# Mutating a nanobody against a bacterial DUF4166 protein

The starting design is a nanobody (VHH) of 122 residues, and its target is a bacterial DUF4166 domain-containing protein. All structures and binding outcomes here come from computed models of the two together, not from measurements.

Target: MFPEHGRDVPFTIENYAYVDPLGRETVSWVRTFATKRKRRFDAYMIFSEERGCIIDYLGTHQHLAVDIQVSVADNGGLRLRSGEQRFYEGPVAFRFPWLFTGVADVCEWYDDDQECFCIDVSAKNRIWGGLFGYCGRFTVDWVKMSPEQVPSAILPKRLETRV

Starting design: QVQLQESGGGSVQPGGSLTLSCAASGYFPMPSFPGWFRQAPGKENEGVAAITRMAIGRTYADSVKGRFTISRDNAKDTVYLRMNSLKPEDTAIYYCASHLLKNQEDQTRKYWGQGTQVTVSS

Predicted starting complex, target first:
């Protein structure tokens, strides 16, 4: 369901847009949950013209790559749907069978009356059913930073080149 | 209220290229998921491409994949559609559109620019 130690656990999402050392336009997603021990989940997204979708690299060593399909939702908003998952470590590479992979479905839109973004997230495993979901509202603050101001902690420790 | 102004249309021969621009004006920044739609004579509107507010997410209609590229410059509140290898079937009025907000009264409302004509003919 949601994080284990509470219902409605607060969290923050920080998005950092930059160009990685391989010249790829990259967005780091840093999610921090306000639990008894502060917990952080990192993802690094690029757009792959070859695959026609976002590649979401999970974790700071980028061993797990997930296709994210981008489309327009019925309400005119953004829809993201996870697809094929792959594992990379050294010479090891394999694809996860679709029956054993999680499926994430995200819809995000802007509400003019509320002047905020709305998001609806669900994730499930095809065999075990729902894993977690959340919905909520958020506002966006744009902050321009020089390269020197970007924390090194939001960068991955390892870059995966395979898509 | 955001106002959208398209530019960059025109006539080209098959195989030619054009770059369309969509400038947003008004008090608020560009919406989170702007895109391009087109209407050819006698056809319904077709979604062409859309781009996320962080510019990393992009989606294209199958008919234009590999030929068209959407991009954005958030500093200028401008979205671009670079169209390469143009074909006669790409002839249409191209509209920039922002995503409208979901609420009970406005679920179908959209903001569209006035459109810019693209003509591909020999």
């Amino acid at each position: 369901m949601f994080p284990e130690h509470g219902r409605d656990v607060p969290f923050t999402i920080e998005n950092y847009a930059y160009v990685d050392p391989l010249g790829r336009e990259t967005v780091s997603w840093v999610r921090t949950f306000a639990t008894k021990r502060k917990r952080r989940f990192d993802a690094y997204m690029i757009f792959s013209e070859e695959r026609g979708c976002i590649i979401d690299y999970l974790g700071t060593h980028q061993h797990l790559a997930v296709d994210i399909q981008v489309s327009v939702a019925d309400n005119g908003g953004l829809r993201l749907r996870s697809g094929e998952q792959r594992f990379y470590e050294g010479p090891v590479a394999f694809r996860f069978p679709w029956l054993f992979t999680g499926v994430a479905d995200v819809c995000e839109w802007y509400d003019d009356d509320q002047e905020c973004f709305c998001i609806d997230v669900s994730a499930k495993n095809r065999i075990w059913g729902g894993l977690f979901g959340y919905c909520g509202r958020f506002t966006v603050d744009w902050v321009k930073m020089s390269p020197e101001q970007v924390p090194s902690a939001i960068l991955p420790k390892r870059l995966e080149t395979r898509v | 209220q955001v106002q959208l102004q398209e530019s960059g249309g025109g006539s080209v021969q098959p195989g030619g290229s054009l770059t369309l621009s969509c400038a947003a004006s008004g008090y608020f920044p560009m919406p989170s998921f702007p895109g391009w739609f087109r209407q050819a004579p006698g056809k319904e509107n077709e979604g062409v491409a859309a781009i996320t507010r962080m510019a990393i997410g992009r989606t294209y209609a199958d008919s234009v994949k590999g030929r068209f590229t959407i991009s954005r410059d958030n500093a200028k509140d401008t979205v671009y559609l670079r169209m390469n290898s143009l074909k006669p079937e790409d002839t249409a009025i191209y509209y920039c559109a922002s995503h409208l907000l979901k609420n009970q009264e406005d679920q179908t409302r959209k903001y569209w620019g006035q459109g810019t004509q693209v003509t591909v003919s020999s």

Both chains are numbered sequentially, with no antibody numbering scheme. The binder sits against a set of target strands, mostly through CDR2. Its M54 and I56 lie against target residues including V27, F47 and W142, while its R53 and R58 pair with the target's E108 and E25. From CDR1, F33 covers a patch around target V72 and L78, and from CDR3, H99 touches target G76.

Each variant is compared with the parent, the best design so far, and replaces it only if predicted to bind better.

## F to Y at position 33 and G to R at position 57

Binder F33 rests on target V70, S71, V72, G77 and L78, while G57 in CDR2 grazes target I54 and V70. With Y and R in their places, is the variant predicted to be a poorer binder than the parent?

Prediction: Yes, far poorer. No reliable pose emerges. Both mutations bring polar groups to greasy surfaces, but their effects cannot be separated here.

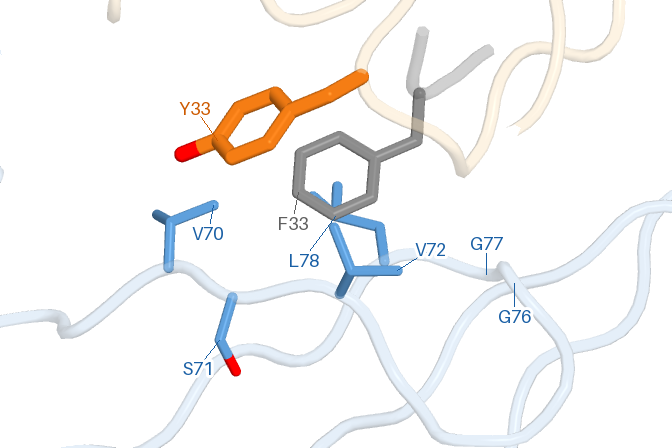
F to Y at position 33 beside target V70, V72 and L78, with the old side chain gray, the new one orange and target residues blue. Dashes in these pictures mark polar contacts in a single prediction; the text follows the consensus of the predictions, so the two can differ.

## T to D at position 59

Binder T59 in CDR2 lies against target V70 and hydrogen-bonds to its backbone. Does D here improve predicted binding?

Prediction: No, it binds worse. D59 keeps no stable contact, and binder F33 and I56 lose target G77 and F47, respectively. New contacts from binder F28 to target Y110 and binder A75 to target K144 do not compensate. A carboxylate probably suits the valine's nonpolar surface poorly.

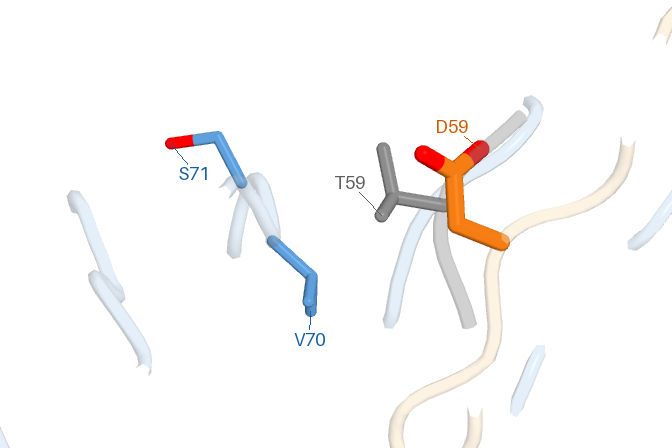
T to D at position 59, with target V70 and S71.

## F to W at position 33

Binder F33 spans target V70 to V72, plus G77 and L78. After mutation to W, does predicted binding go down?

Prediction: Yes, it goes down. W33 retains only G77 and L78. The larger ring apparently cannot settle across the same patch.

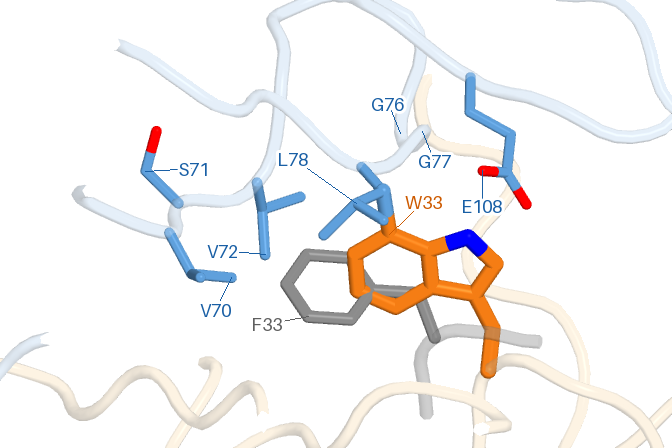
F to W at position 33, with target V70, V72, G77 and L78.

## L to V at position 101

Binder L101 in CDR3 has no lasting contact with the target. Is the V variant expected to be a poorer binder than the parent?

Prediction: No, it is about equivalent, and the parent stays. V101 only brushes target N75, Y110 and D112, so shortening this side chain probably changes little.

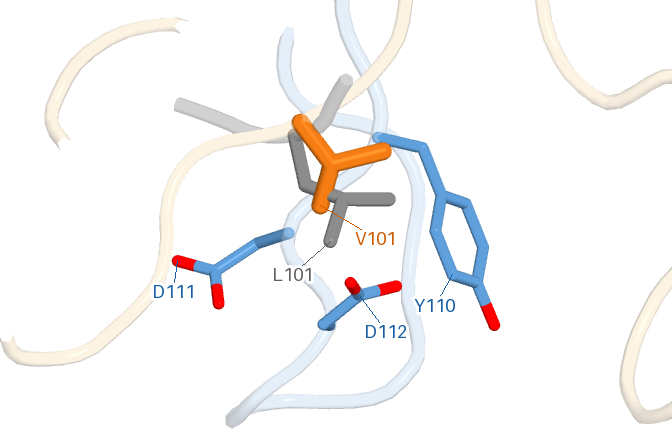
L to V at position 101, with target Y110, D111 and D112.

## T to K at position 52

Binder T52 in CDR2 sits against target L78. Does K here make the modelled binding stronger?

Prediction: No, it binds far worse, and the model cannot place the binder with confidence. A long, charged side chain likely finds neither room nor a partner beside this leucine.

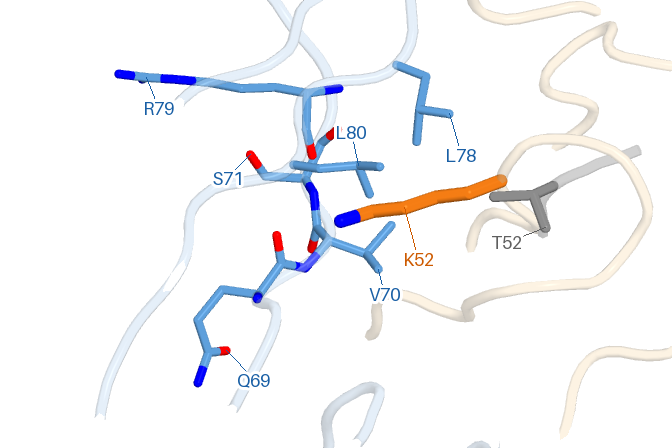
T to K at position 52, laid onto the parent's pose, with target V70, L78 and L80.

## R to Q at position 58

Binder R58 in CDR2 forms a salt bridge with target E25 and leans on F47. After mutation to Q, does predicted binding fall?

Prediction: Yes, it falls. Q58 still touches F47, but a neutral amide cannot make the salt bridge. Binder T59 loses its hydrogen bond, and F33 and I56 lose target G77 and F47, although binder F28 gains target F117. The charge pair seems to steady the surrounding interface.

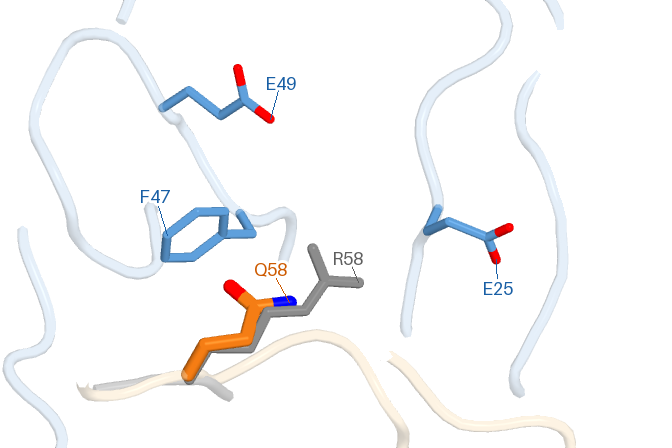
R to Q at position 58, with target E25, F47 and E49.

## F to R at position 33

The ring of binder F33 covers the patch formed by target V70, V72 and L78. Is the R variant predicted to bind more poorly than the parent?

Prediction: Yes, much more poorly, with no dependable pose. Arginine's length and positive charge together are probably hard to accommodate on this largely nonpolar patch.

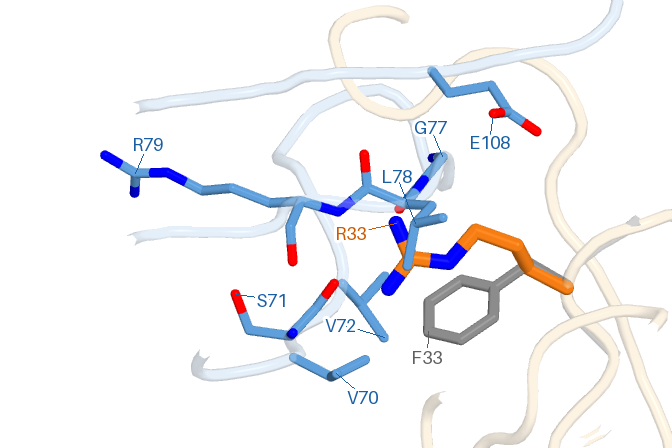
F to R at position 33, laid onto the parent's pose, with target V70, V72, L78 and E108.

## G to N at position 57

Binder G57 makes only glancing contact with target I54 and V70. Does N here improve predicted binding?

Prediction: No, it binds far worse, and no convincing complex forms. The amide would likely be buried among hydrophobic side chains, giving up water without gaining hydrogen bonds.

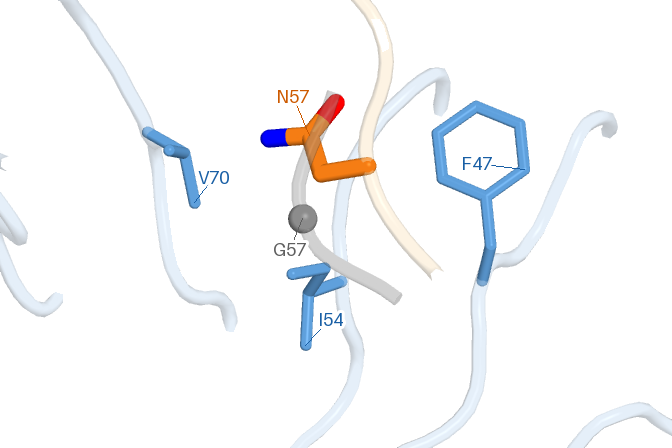
G to N at position 57, with target F47, I54 and V70.

## F to S at position 33 and N to D at position 103

Binder F33 lies across target V70 to V72, G77 and L78, while N103 in CDR3 has no persistent contact. With S and D in their places, does predicted binding drop?

Prediction: Yes, it drops. S33 touches only L78, and D103 remains uninvolved. The pose shifts: binder A50 and T59 reach target V72 and binder L100 reaches L78, while R53 and I56 lose target W142 and F47. Lost coverage at position 33 is a plausible cause, but neither mutation is tested alone.

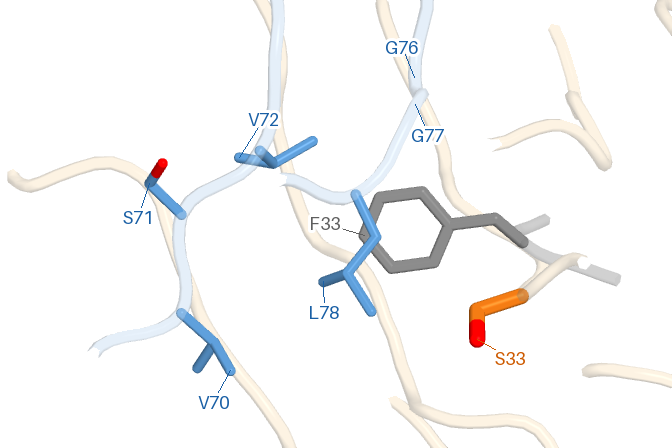
F to S at position 33, with target V70, V72 and L78.

## R to I at position 58

Binder R58 pairs with target E25 and rests on F47. Is the I variant expected to be a poorer binder than the parent?

Prediction: Yes, far poorer. The model finds no trustworthy pose. Isoleucine could in principle lie against F47, but it offers E25 no partner, which is probably the greater cost.

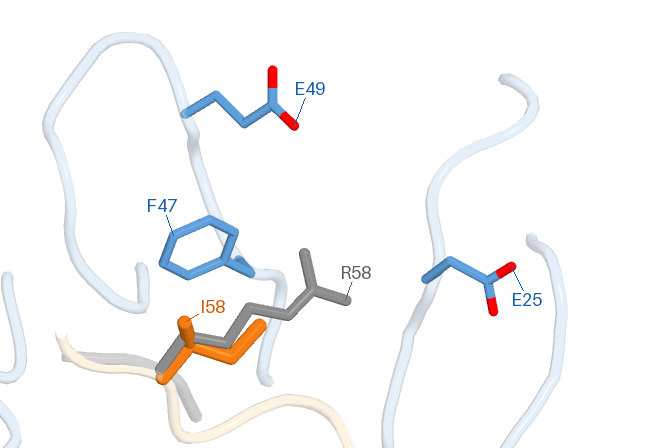
R to I at position 58, with target E25, F47 and E49.

## R to L at position 53

Binder R53 in CDR2 makes a salt bridge with target E108 and touches W142. Does L here strengthen predicted binding?

Prediction: No, it binds worse. L53 nestles against target F117, V140 and W142, but the salt bridge is gone, and binder F33 and I56 lose target V70 and F47. The added nonpolar contact apparently cannot replace the charge pair.

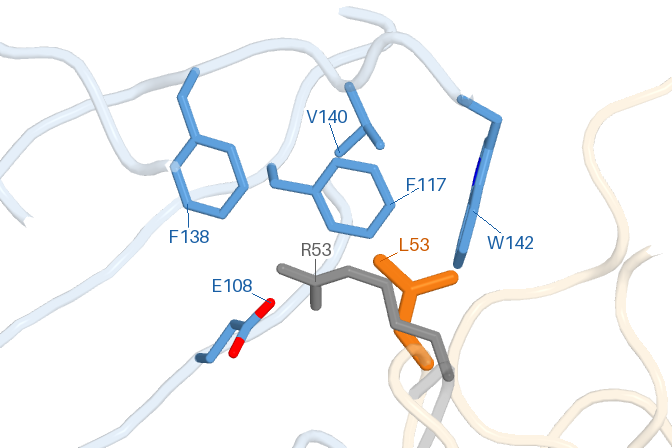
R to L at position 53, with target E108, F117, V140 and W142.

## S to Q at position 32

Binder S32 in CDR1 touches target F117. After mutation to Q, does modelled binding go down?

Prediction: No, it stays about level, and the parent is kept. The longer Q32 reaches target Y110 as well as F117, but the extra contact seems to add little.

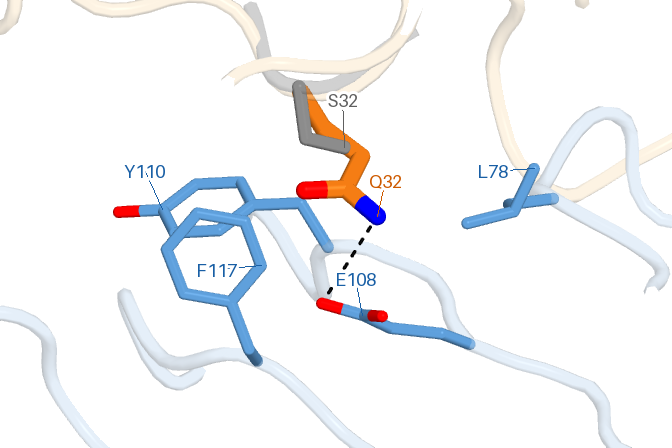
S to Q at position 32, with target Y110 and F117.

## F to D at position 33 and N to P at position 103

Binder F33 contacts target V70 to V72, G77 and L78, and N103 holds no regular contact. With D and P in their places, is the variant predicted to be a poorer binder than the parent?

Prediction: No, it is roughly equivalent, so the parent stays. D33 keeps only L78 and lies near the like charge of target E108, while P103 meets target C107 and W109. In a shifted pose, binder F28, H99 and L101 gain target Y110, G77 and N75, respectively, and T52 loses L78. The new contacts may offset the losses, so this does not show that D alone is harmless.

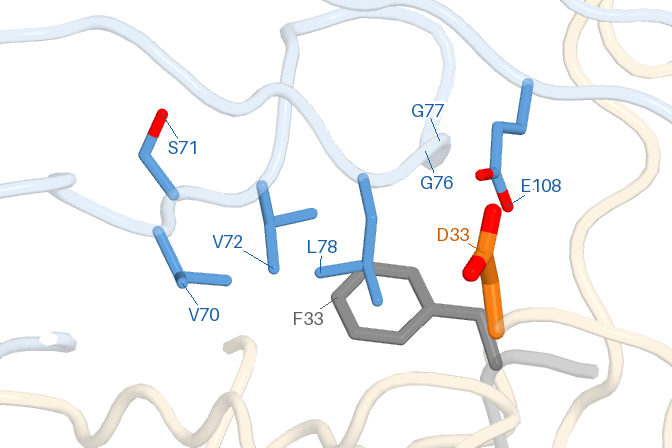
F to D at position 33, with target V72, L78 and E108.

## R to W at position 58

Binder R58 lies along target F47, with its charged tip at E25. Does W here improve predicted binding?

Prediction: No, it binds much worse, with no well-defined pose. An aromatic neighbor for F47 apparently cannot make up for the missing charge, and its bulk may add to the problem.

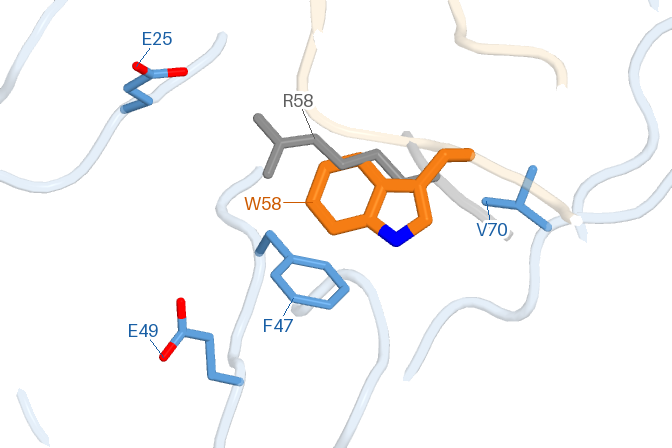
R to W at position 58, with target E25, F47 and E49.

## H to R at position 99

Binder H99 in CDR3 rests against target G76. After mutation to R, does predicted binding decline?

Prediction: No, it rises instead, and this variant becomes the parent. R99 forms a salt bridge with D112 in a target loop, and binder L101 now contacts target N75. Arginine is longer than histidine and reliably charged, which likely lets it engage this acid.

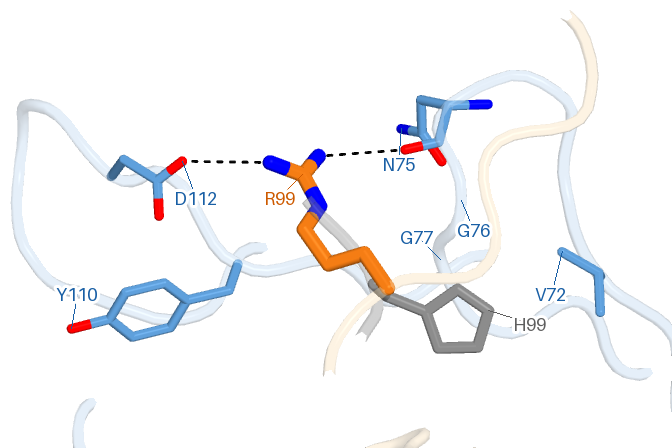
H to R at position 99, with target N75, G76, Y110 and D112.

## R to Y at position 58

In the parent carrying R99, binder R58 forms salt bridges with target E25 and E49 and touches F47. Is the Y variant expected to bind more poorly than the parent?

Prediction: Yes, far more poorly, and no credible pose is found. Like Q, I and W, tyrosine lacks the positive charge that these glutamates appear to call for.

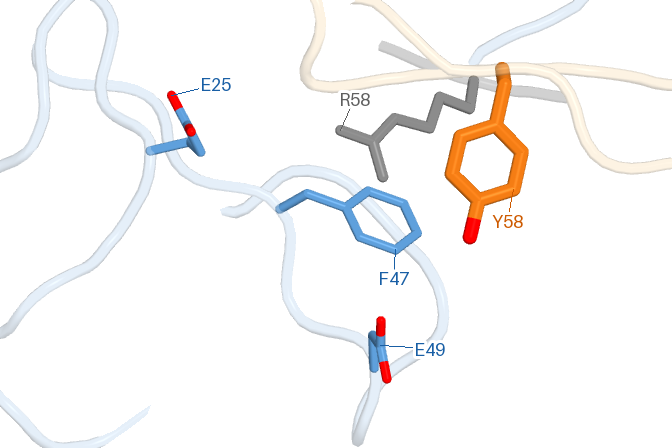
R to Y at position 58, with target E25, F47 and E49.

## T to A at position 52

Binder T52 is in contact with target L78. Does A here make the modelled binding stronger?

Prediction: Yes, binding goes up, and A52 joins R99 in the parent. A52 still touches L78, and binder Y60 gains target F47. Together with the K variant, this suggests a tight, nonpolar spot where a methyl group is enough.

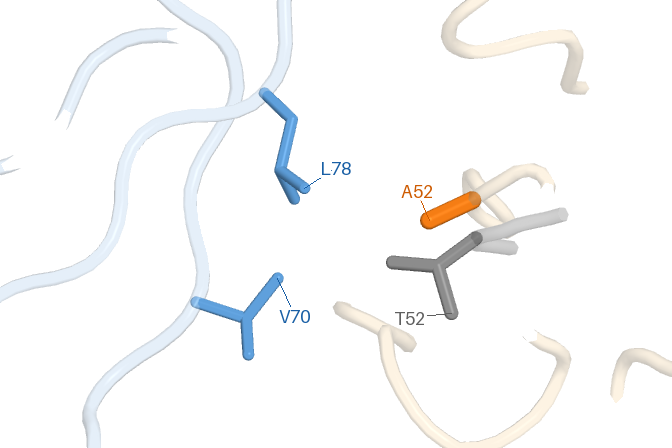
T to A at position 52, with target V70 and L78.

## F to M at position 33 and G to F at position 57

Binder F33 covers target V70 to V72, G77 and L78, while G57 skims target I54 and V70. With M and F in their places, does predicted binding go down?

Prediction: No, it goes up, and both mutations are carried forward. M33 keeps V72, G77 and L78, while F57 settles among target W29, M45, I54, V70, L78 and L80. Binder I56 trades target M45 for F47, S32 loses F117, and R58 loses F47. The new ring plausibly fills a hydrophobic pocket, which suggests that polarity rather than size was the trouble with N at position 57. Still, neither mutation can be credited alone.

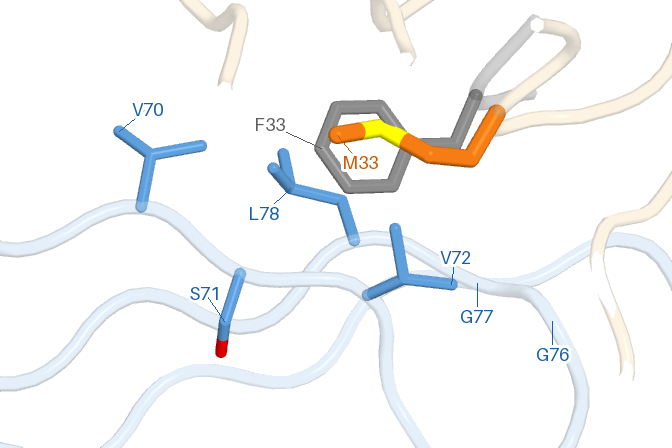
F to M at position 33, with target V70, V72, G77 and L78.

## The resulting design

The best design overall combines F to M at position 33, T to A at position 52, G to F at position 57 and H to R at position 99. It is predicted to bind far better than the starting design, with moderate confidence in the modelled interface.

Final design: QVQLQESGGGSVQPGGSLTLSCAASGYFPMPSMPGWFRQAPGKENEGVAAIARMAIFRTYADSVKGRFTISRDNAKDTVYLRMNSLKPEDTAIYYCASRLLKNQEDQTRKYWGQGTQVTVSS

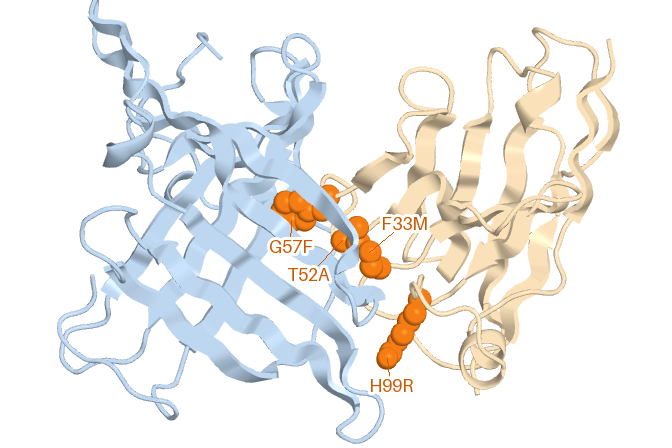
The whole final complex, with the target pale blue, the binder pale orange and the side chains that differ from the start as orange spheres.

## What this target wants from a binder

The predictions favor a hydrophobic center supplied mainly by CDR2. Binder F57 occupies the pocket between target W29, M45, I54 and L80, A52 sits against target L78, and M33 from CDR1 covers V72 and L78. Binder M54 and I56, never varied, extend the contact across target V27, F47 and W142.

Around this center, the models favor positive charges facing the target's acids: binder R58 with E25, R53 with E108, and R99 with D112. The final model also pairs binder K102 with target D74, and binder T59 keeps its hydrogen bond to the backbone of target V70. Positions 32 and 101 tolerate the mutations tried.

The predictions argue against removing the charge at position 53 or, especially, 58. They also disfavor an acid at 59, a long charged residue at 52, a polar side chain at 57, and W or R at 33, where a medium-sized nonpolar side chain is the best-supported choice.